User: Which surface of dephospho-CoA kinase from Flavobacteriales bacterium does this antibody Fv cover?

Target: MHIVGITGGIGSGKSTICKVFEHLGIPVFNADERGKFLLQDSKEVRERVKSMFGDAAYDAKGILDPKYLANVVFKDQEKLKQLNEIIHPAVRKDFLAWKENLKAVPYLIKEAAILIESGSNKDCNTIIVVSADEELRISRVVERDKVKVEQVKSRVEQQLNEKEREGYADYIIDNNGKNLLLPQILKIHEDLISKAGKRS

Starting Fv: VH: EVQLEESGGGLVTPGGSLRLSCAASGYSISVGFNSWVRQTPEKRLEWVAFIRGPGGYTSYPDTVKGRFTISRDDAKNTLYLQMSSLQSEDTAMYYCTRGGRFRPKYWGRGTTLTVSS VL: QAVVTQESALTTSPGETVTLTCRSSTGAVTAGHLPNWVQEKPDHLFTGLIGATSRRFAGVPVRFSGSLIGGKAALTITGAQTEDEAIYFCALGYSDGLVFGGGTKLTVL

Predicted structure:
Amino acid sequence: MHIVGITGGIGSGKSTICKVFEHLGIPVFNADERGKFLLQDSKEVRERVKSMFGDAAYDAKGILDPKYLANVVFKDQEKLKQLNEIIHPAVRKDFLAWKENLKAVPYLIKEAAILIESGSNKDCNTIIVVSADEELRISRVVERDKVKVEQVKSRVEQQLNEKEREGYADYIIDNNGKNLLLPQILKIHEDLISKAGKRS
Amino acid sequence: EVQLEESGGGLVTPGGSLRLSCAASGYSISVGFNSWVRQTPEKRLEWVAFIRGPGGYTSYPDTVKGRFTISRDDAKNTLYLQMSSLQSEDTAMYYCTRGGRFRPKYWGRGTTLTVSS
Amino acid sequence: QAVVTQESALTTSPGETVTLTCRSSTGAVTAGHLPNWVQEKPDHLFTGLIGATSRRFAGVPVRFSGSLIGGKAALTITGAQTEDEAIYFCALGYSDGLVFGGGTKLTVL
């Protein structure tokens, strides 16, 4: 199975690009959304989170309080690392199960904001980086999430910068709003389909 | 399948100019990354030029900066290396490569440049 | 200005495990150098094997693996085959570009 990782800095627009790949018939695993789901739905994950960060992470009905976790790990690199050590293996197990249920496809996409930082890139055969200028990415997140600039900058600082991220990339999709996305996506798709043709 | 075919090498006198070409097939040169790497007569490999698919970003080591220009023609799916102010130290086999920025997976068979008086 | 250093030659036998190393003049090799390995076979046939320390390219046999050991990048061939006789180049990424080592000539007898 040819595994394609798609990543990009916060606010780069990677989810929009993944939707286009889905319309082309490519299955997409969204690691960010699955992580959120497992924090709520996995008994093992919930017990480890409570043990490490306190029972207040979940209310009396067992509903996750995302603001509590966000505050606990805010600007605390060690606590963020500990939370990720709970989440990342669970998401990896979930990805493997999802992959086993796929029918024959030319390739699949694993979408993750911290694909490289988490080490999740190591099982990817191809890496696509969605690139956009930092200032543009920050403004997009501020407008979309209605949060303060300083909160976005803190998240940006926790990620690889654009140059570092591009060092891992096999393909770049430029999403600065000046170039059409569809032609870039279609050319990459054509390249990936041609590589997969050897397997059919 | 990815294939790269270099051409345009030859004999040039010091101070001269030459353009190398690399015909690419099996992928679109407009996305991803391409480079030129040379192998000297002493068998050392040296990276000499890099181009990023989208946006056309290019990069060069100081040894060739200002003398070499990497470019591409997306319609012809062809990569170029324009070289000027050539010196004897530029004598090498020149390879076109495809892969990640610092991960050249696919290589052409090379074209030879000799700079001699 | 960085210099990348490799063993000039190594000899192994079919079925044996051999490890090639790659050192940076600037200090320990880290994941940030994005170590990569390239194989040169006779008649100037170059093929990428591994990038980003340990990421094997598609089609590369599983007997090839990459790692960081003792501040060096390493290419390990587990169960070497006669067809693995080649020159192996390491390359490290620096802020100003990619630097290749001098290559290791691997002989398989």

Model: It covers two helices and the strand edge between them, near the target's C-terminal end. The structures and every rise or fall in binding are computed predictions, unconfirmed by measurement.

Numbering is sequential along each chain. Binder residues carry VH or VL, and all others are the target's. The VH loops span the helix around Glu166, the strand around Ile172 and the helix around Lys187, while VL sits against Tyr168 and Asp170.

User: What happens with VH G55S and VL L34F?

Model: This variant scores above the start and becomes the current lead. In CDR-H2, VH Ser55 makes a backbone hydrogen bond to Asp174, where glycine had no steady contact. In CDR-L1, VL Phe34 keeps the leucine's contacts with Gly167 and Tyr168 and adds Glu164, plausibly because the ring covers more of the helix. Salt bridges also form from VH Arg52 to Asp174 and from VL Asp96 to Lys163. Either edit could account for the gain.

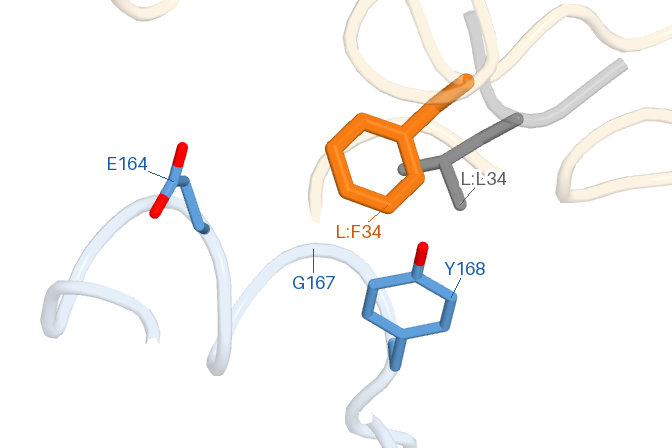
VL L34F beside target Glu164, Gly167 and Tyr168, with the old side chain gray, the new one orange and target residues blue. The close-ups each come from a single predicted structure, whose polar contacts are dashed; the discussion ignores those that don't recur across predictions.

User: And VH G32N/P54M?

Model: It ranks about level with the current lead, which stays. VH Asn32 meets Tyr171, while VH Met54 gives up the proline's contact with Ile172, keeps Asp174 and reaches Asn179 and Gln184. Losses elsewhere, including the VL Asp96 salt bridge, may cancel these additions.

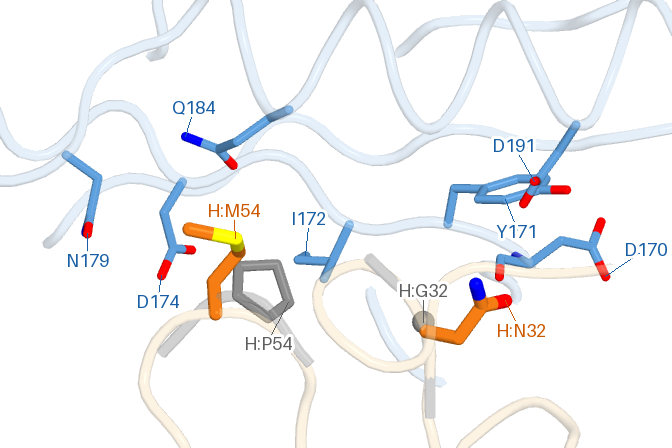
VH G32N/P54M near target Tyr171, Ile172, Asp174, Asn179 and Gln184.

User: How does VH S28R with VL F34V fare?

Model: It scores below the current lead. VH Arg28 in CDR-H1 keeps the backbone hydrogen bond to Asp191 but loses the serine's side-chain bond to it and the contact with Lys187, whose charge may repel arginine. VL Val34 seems too short to reach the helix that the phenylalanine covered.

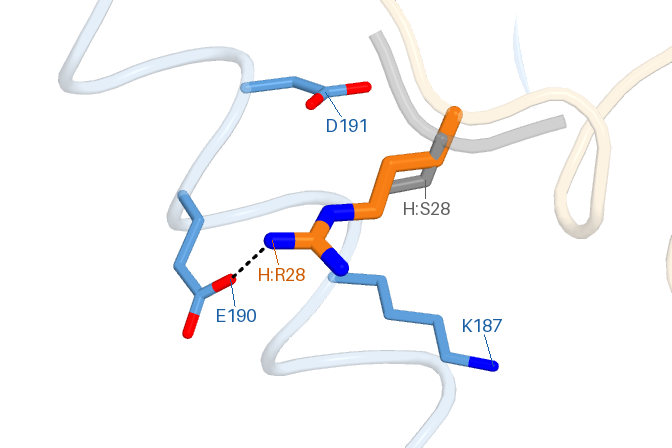
VH S28R beside target Lys187, Glu190 and Asp191.

User: What about VH R52Y with VL F34I?

Model: The variant ranks far lower, and its placement on the target is too uncertain to read contacts from. VH Arg52 had a hydrogen bond to Ser131 and salt bridges to Glu166 and Asp174. Neutral tyrosine cannot replace that charge pairing, though losing the VL Phe34 ring may also matter.

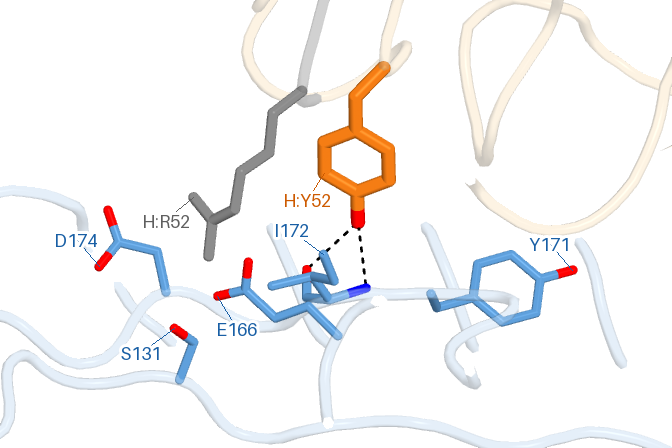
VH R52Y with target Ser131, Glu166 and Asp174.

User: What do VH G100T and VL H33N do?

Model: Together they rank higher, giving a new current lead. In CDR-H3, VH Gly100 only grazed Ala169, whereas threonine hydrogen-bonds to the Gly167 backbone and rests against Tyr168 and Ala169. VH Arg101 gains a backbone-to-backbone bond with Glu166, although VH Arg103 loses its Tyr168 hydrogen bond and Asp170 salt bridge. VL position 33 has no steady contact either way, so threonine is the likelier contributor, but it is not tested alone.

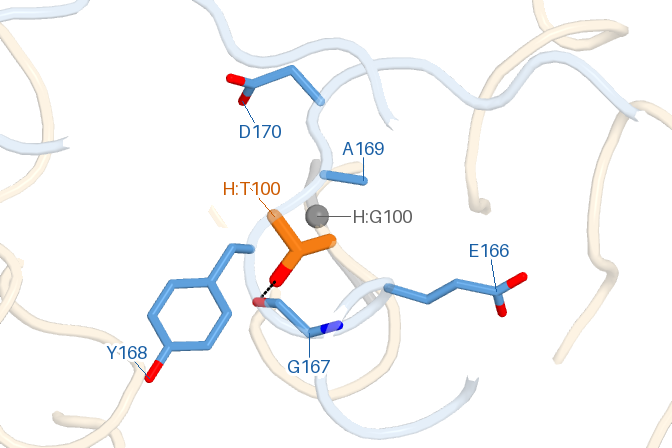
VH G100T alongside target Glu166 through Asp170.

User: And VH T100A with VL D96Q?

Model: This pair scores below the current lead. Lacking a hydroxyl, VH Ala100 loses the Gly167 hydrogen bond and only skims the surface, and VH Arg101 loses its backbone bond to Glu166. In CDR-L3, VL Gln96 drops the aspartate's faint contact with Lys163, along with the charge that complemented it.

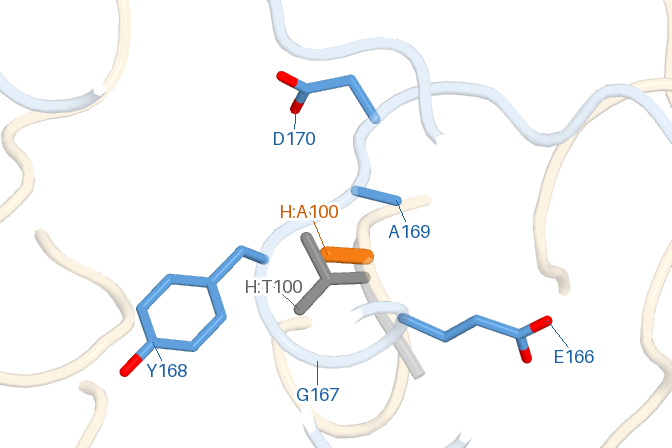
VH T100A alongside target Glu166 through Asp170.

User: Where does VH V31W with VL R55W land?

Model: It lands far below the current lead, with no reliable binding arrangement predicted. VH Val31 sat among Tyr171, Gln184, Lys187 and Ile188, its backbone bonded to that of Ile172. Tryptophan may be too bulky for that niche. In CDR-L2, the other edit removes the salt bridge from VL Arg55 to Asp170.

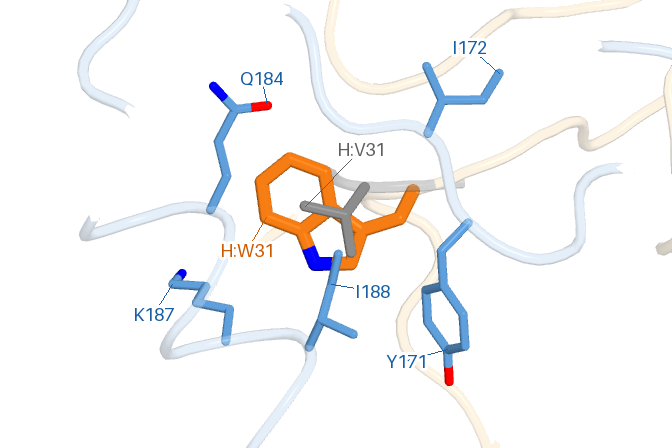
VH V31W among target Tyr171, Ile172, Gln184, Lys187 and Ile188.

User: What about VH V31L with VL D96G?

Model: The variant ranks far lower. VH Leu31 keeps most of the valine's contacts but loses Gln184, VL Gly96 no longer brushes Lys163, and VH Arg101 loses its backbone bond to Glu166. These modest changes do not readily explain so large a drop.

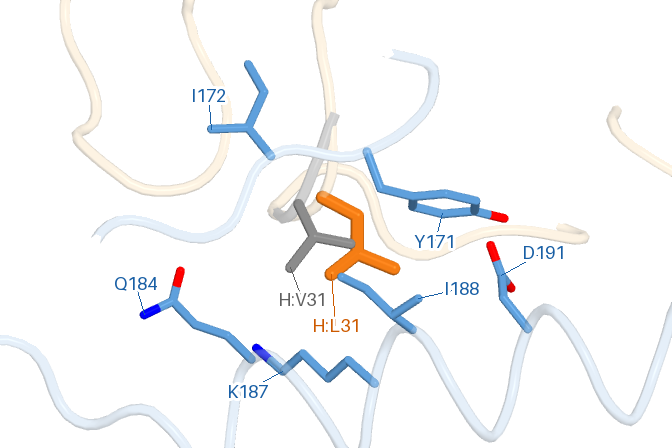
VH V31L among target Tyr171, Ile172, Gln184, Lys187 and Ile188.

User: And VH R52T with VL R55A?

Model: It scores far below the current lead, and the model cannot place it with confidence. Both edits remove arginines that paired with acidic residues: VH Arg52 with Glu166 and Asp174, and VL Arg55 with Asp170. Short, neutral side chains cannot make those bridges, though which loss matters more is unresolved.

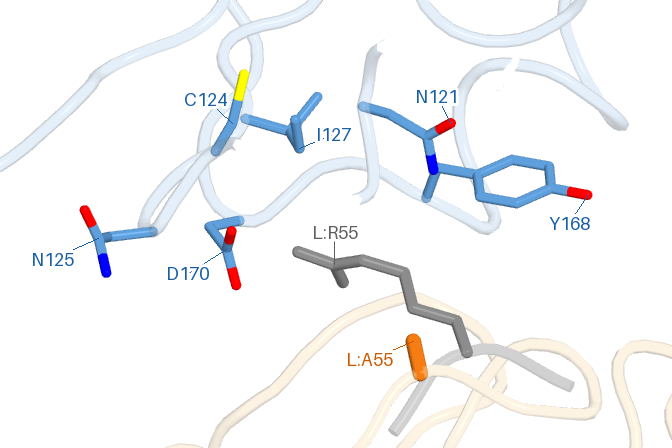
VL R55A near target Asn125, Ile127, Tyr168 and Asp170.

User: What comes of VH G26E/R101L?

Model: This variant ranks far lower. VH Glu26 adds a salt bridge to Lys198 where glycine had no steady contact, but VH Leu101 comes away from the target. The arginine, despite the like charge of nearby Lys163, held Glu166 through both a salt bridge and a backbone bond. VH Thr100 also loses its Gly167 bond, suggesting that CDR-H3 loosens more than an outlying salt bridge can offset.

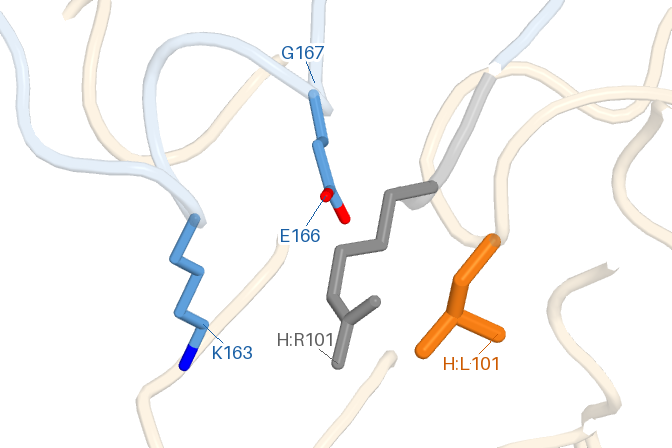
VH R101L near target Lys163, Glu166 and Gly167.

User: How about VH F33Y/F102Y?

Model: It scores about the same, so the current lead stays. VH Tyr33 adds a hydrogen bond to Glu166 and keeps Ile172, but loses Ala169. VH Tyr102 meets Gly167, where phenylalanine had no steady contact. Meanwhile VH Arg101 lets go of Glu166, so the variant seems to trade one set of contacts for another.

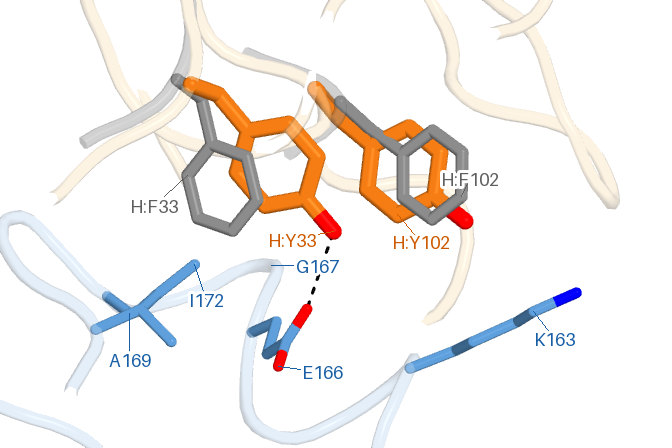
VH F33Y/F102Y near target Glu166, Gly167, Ala169 and Ile172.

User: And VH F33Y/T100Y?

Model: That pairing ranks far below the current lead. VH Tyr33 again bonds to Glu166, and VH Arg101 again releases it. VH Tyr100 lies against Glu166 and Gly167, without the threonine's hydrogen bond or its contacts with Tyr168 and Ala169. Since VH F33Y is tolerated in the previous variant, the large ring at VH position 100 is the likelier problem.

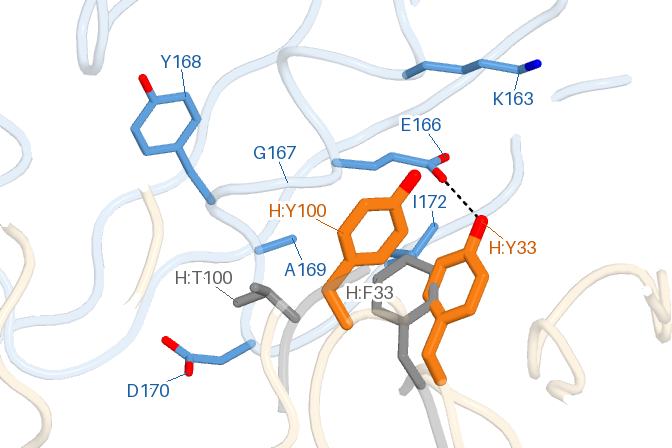
VH F33Y/T100Y near target Glu166 through Asp170 and Ile172.

User: What happens with VH S28T/P54N?

Model: It scores above the current lead and takes its place. VH Thr28 keeps the Lys187 contact and bonds to Asp191 through both side chain and backbone, where serine at this stage used only its backbone. VH Pro54 simply lay against Ile172 and Asp174, whereas asparagine hydrogen-bonds to the Ile172 backbone and to Gln184. An amide plausibly suits this exposed strand edge, though the two edits' shares cannot be separated.

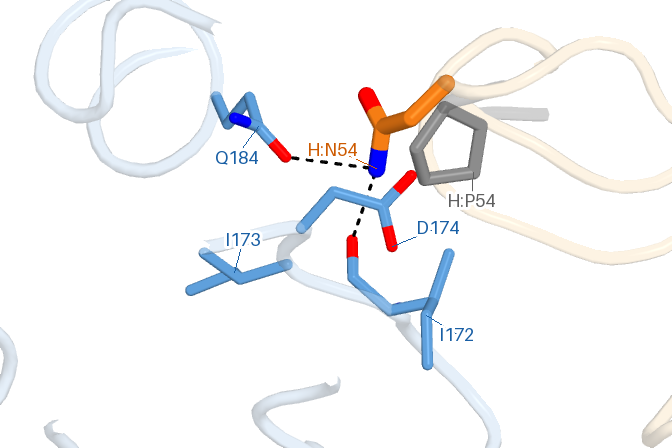
VH P54N beside target Ile172, Ile173, Asp174 and Gln184.

User: And VH T28E/F33R?

Model: The variant ranks far lower, with no dependable structure for the complex. VH Glu28 would replace a hydroxyl bonded to Asp191 with a like charge. VH Arg33 would put a charged chain where a ring covered Glu166, Ala169 and Ile172. Either could disrupt the fit.

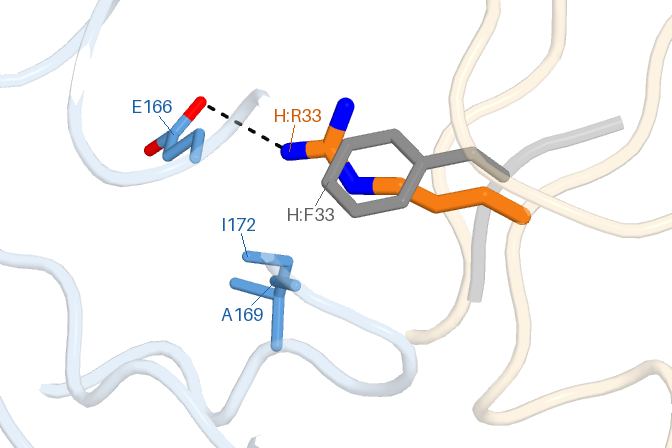
VH F33R near target Glu166, Ala169 and Ile172.

User: What about VH V31G/F33H?

Model: It scores far below the current lead, and where it would sit is unclear. VH Gly31 has no side chain to fill the niche by Tyr171 and Ile188, and VH His33 offers Ala169 and Ile172 a smaller, more polar ring. Lost hydrophobic contact is a plausible cause.

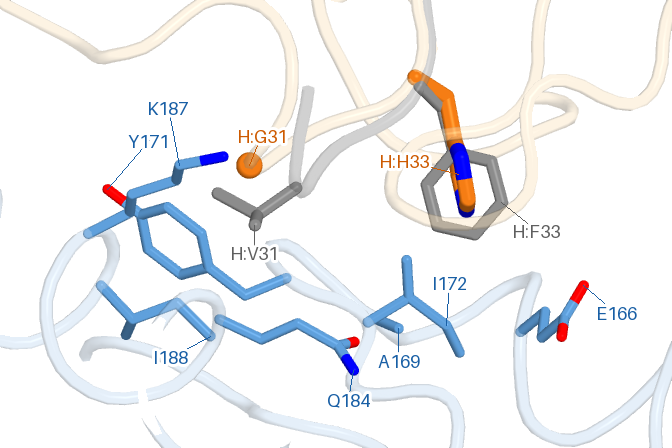
VH V31G/F33H overlaid on the current lead's pose, with target Ala169, Tyr171, Ile172 and Ile188.

User: How does VH G53K with VL F34Y do?

Model: It ranks far lower, and the binder shifts on the target. VH Gly53 lay just within reach of Ile172 and Asp174, perhaps leaving little room for lysine, which finds no steady contact. VL Tyr34 ends up by Gln184 and Lys187 instead of Glu164 and Tyr168, and VH Thr28 loses Asp191. The contacts do not show which edit drives the move.

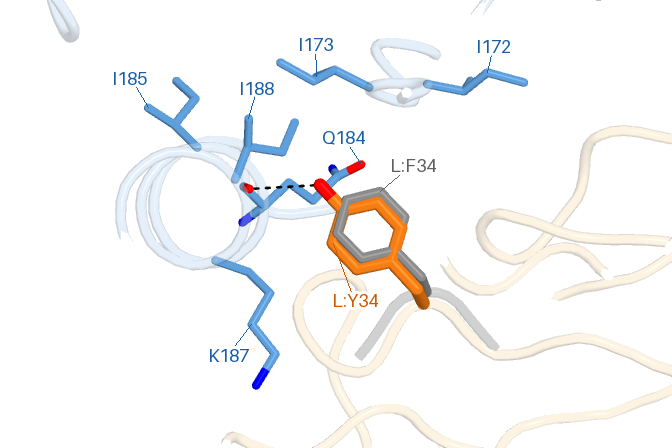
VL F34Y with the current lead overlaid on the variant's pose, near target Gln184 and Lys187.

User: Which design is best overall, and what does this target want?

Model: The best carries VH S28T/P54N/G55S/G100T and VL H33N/L34F. It ranks far higher than the start, with a confidently predicted interface.

Final Fv: VH: EVQLEESGGGLVTPGGSLRLSCAASGYTISVGFNSWVRQTPEKRLEWVAFIRGNSGYTSYPDTVKGRFTISRDDAKNTLYLQMSSLQSEDTAMYYCTRGTRFRPKYWGRGTTLTVSS VL: QAVVTQESALTTSPGETVTLTCRSSTGAVTAGNFPNWVQEKPDHLFTGLIGATSRRFAGVPVRFSGSLIGGKAALTITGAQTEDEAIYFCALGYSDGLVFGGGTKLTVL

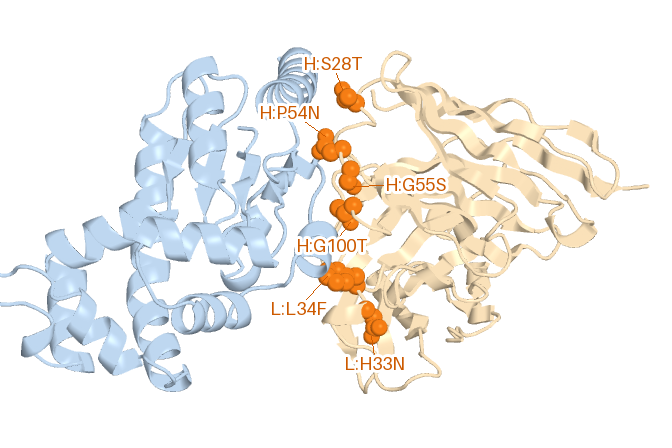
The final complex, with the target pale blue, the binder pale orange and side chains that differ from the start as orange spheres.

The predictions favor a compact hydrophobic residue, VH Val31, between Tyr171 and Ile188, and aromatic rings at VH Phe33 over Ile172 and VL Phe34 against Tyr168. They favor positive charge facing the acidic patch, with VH Arg52 bridging Glu166 and Asp174 and VH Arg101 holding Glu166, while VL Asp96 complements Lys163. Small polar residues supply hydrogen bonds: VH Thr28 to Asp191, VH Asn54 to Gln184 and the Ile172 backbone, VH Ser55 through its backbone to Asp174, and VH Thr100 to the Gly167 backbone.

Because the edits come in pairs, the warnings for single positions are inferences. The predictions disfavor bulky side chains at VH 31, 53 and 100, charged ones at VH 28 and 33, and smaller ones at VH 31 and VL 34. They also weigh against removing the arginines at VH 52 and 101, and possibly VL 55, although that one makes no steady contact in the final model.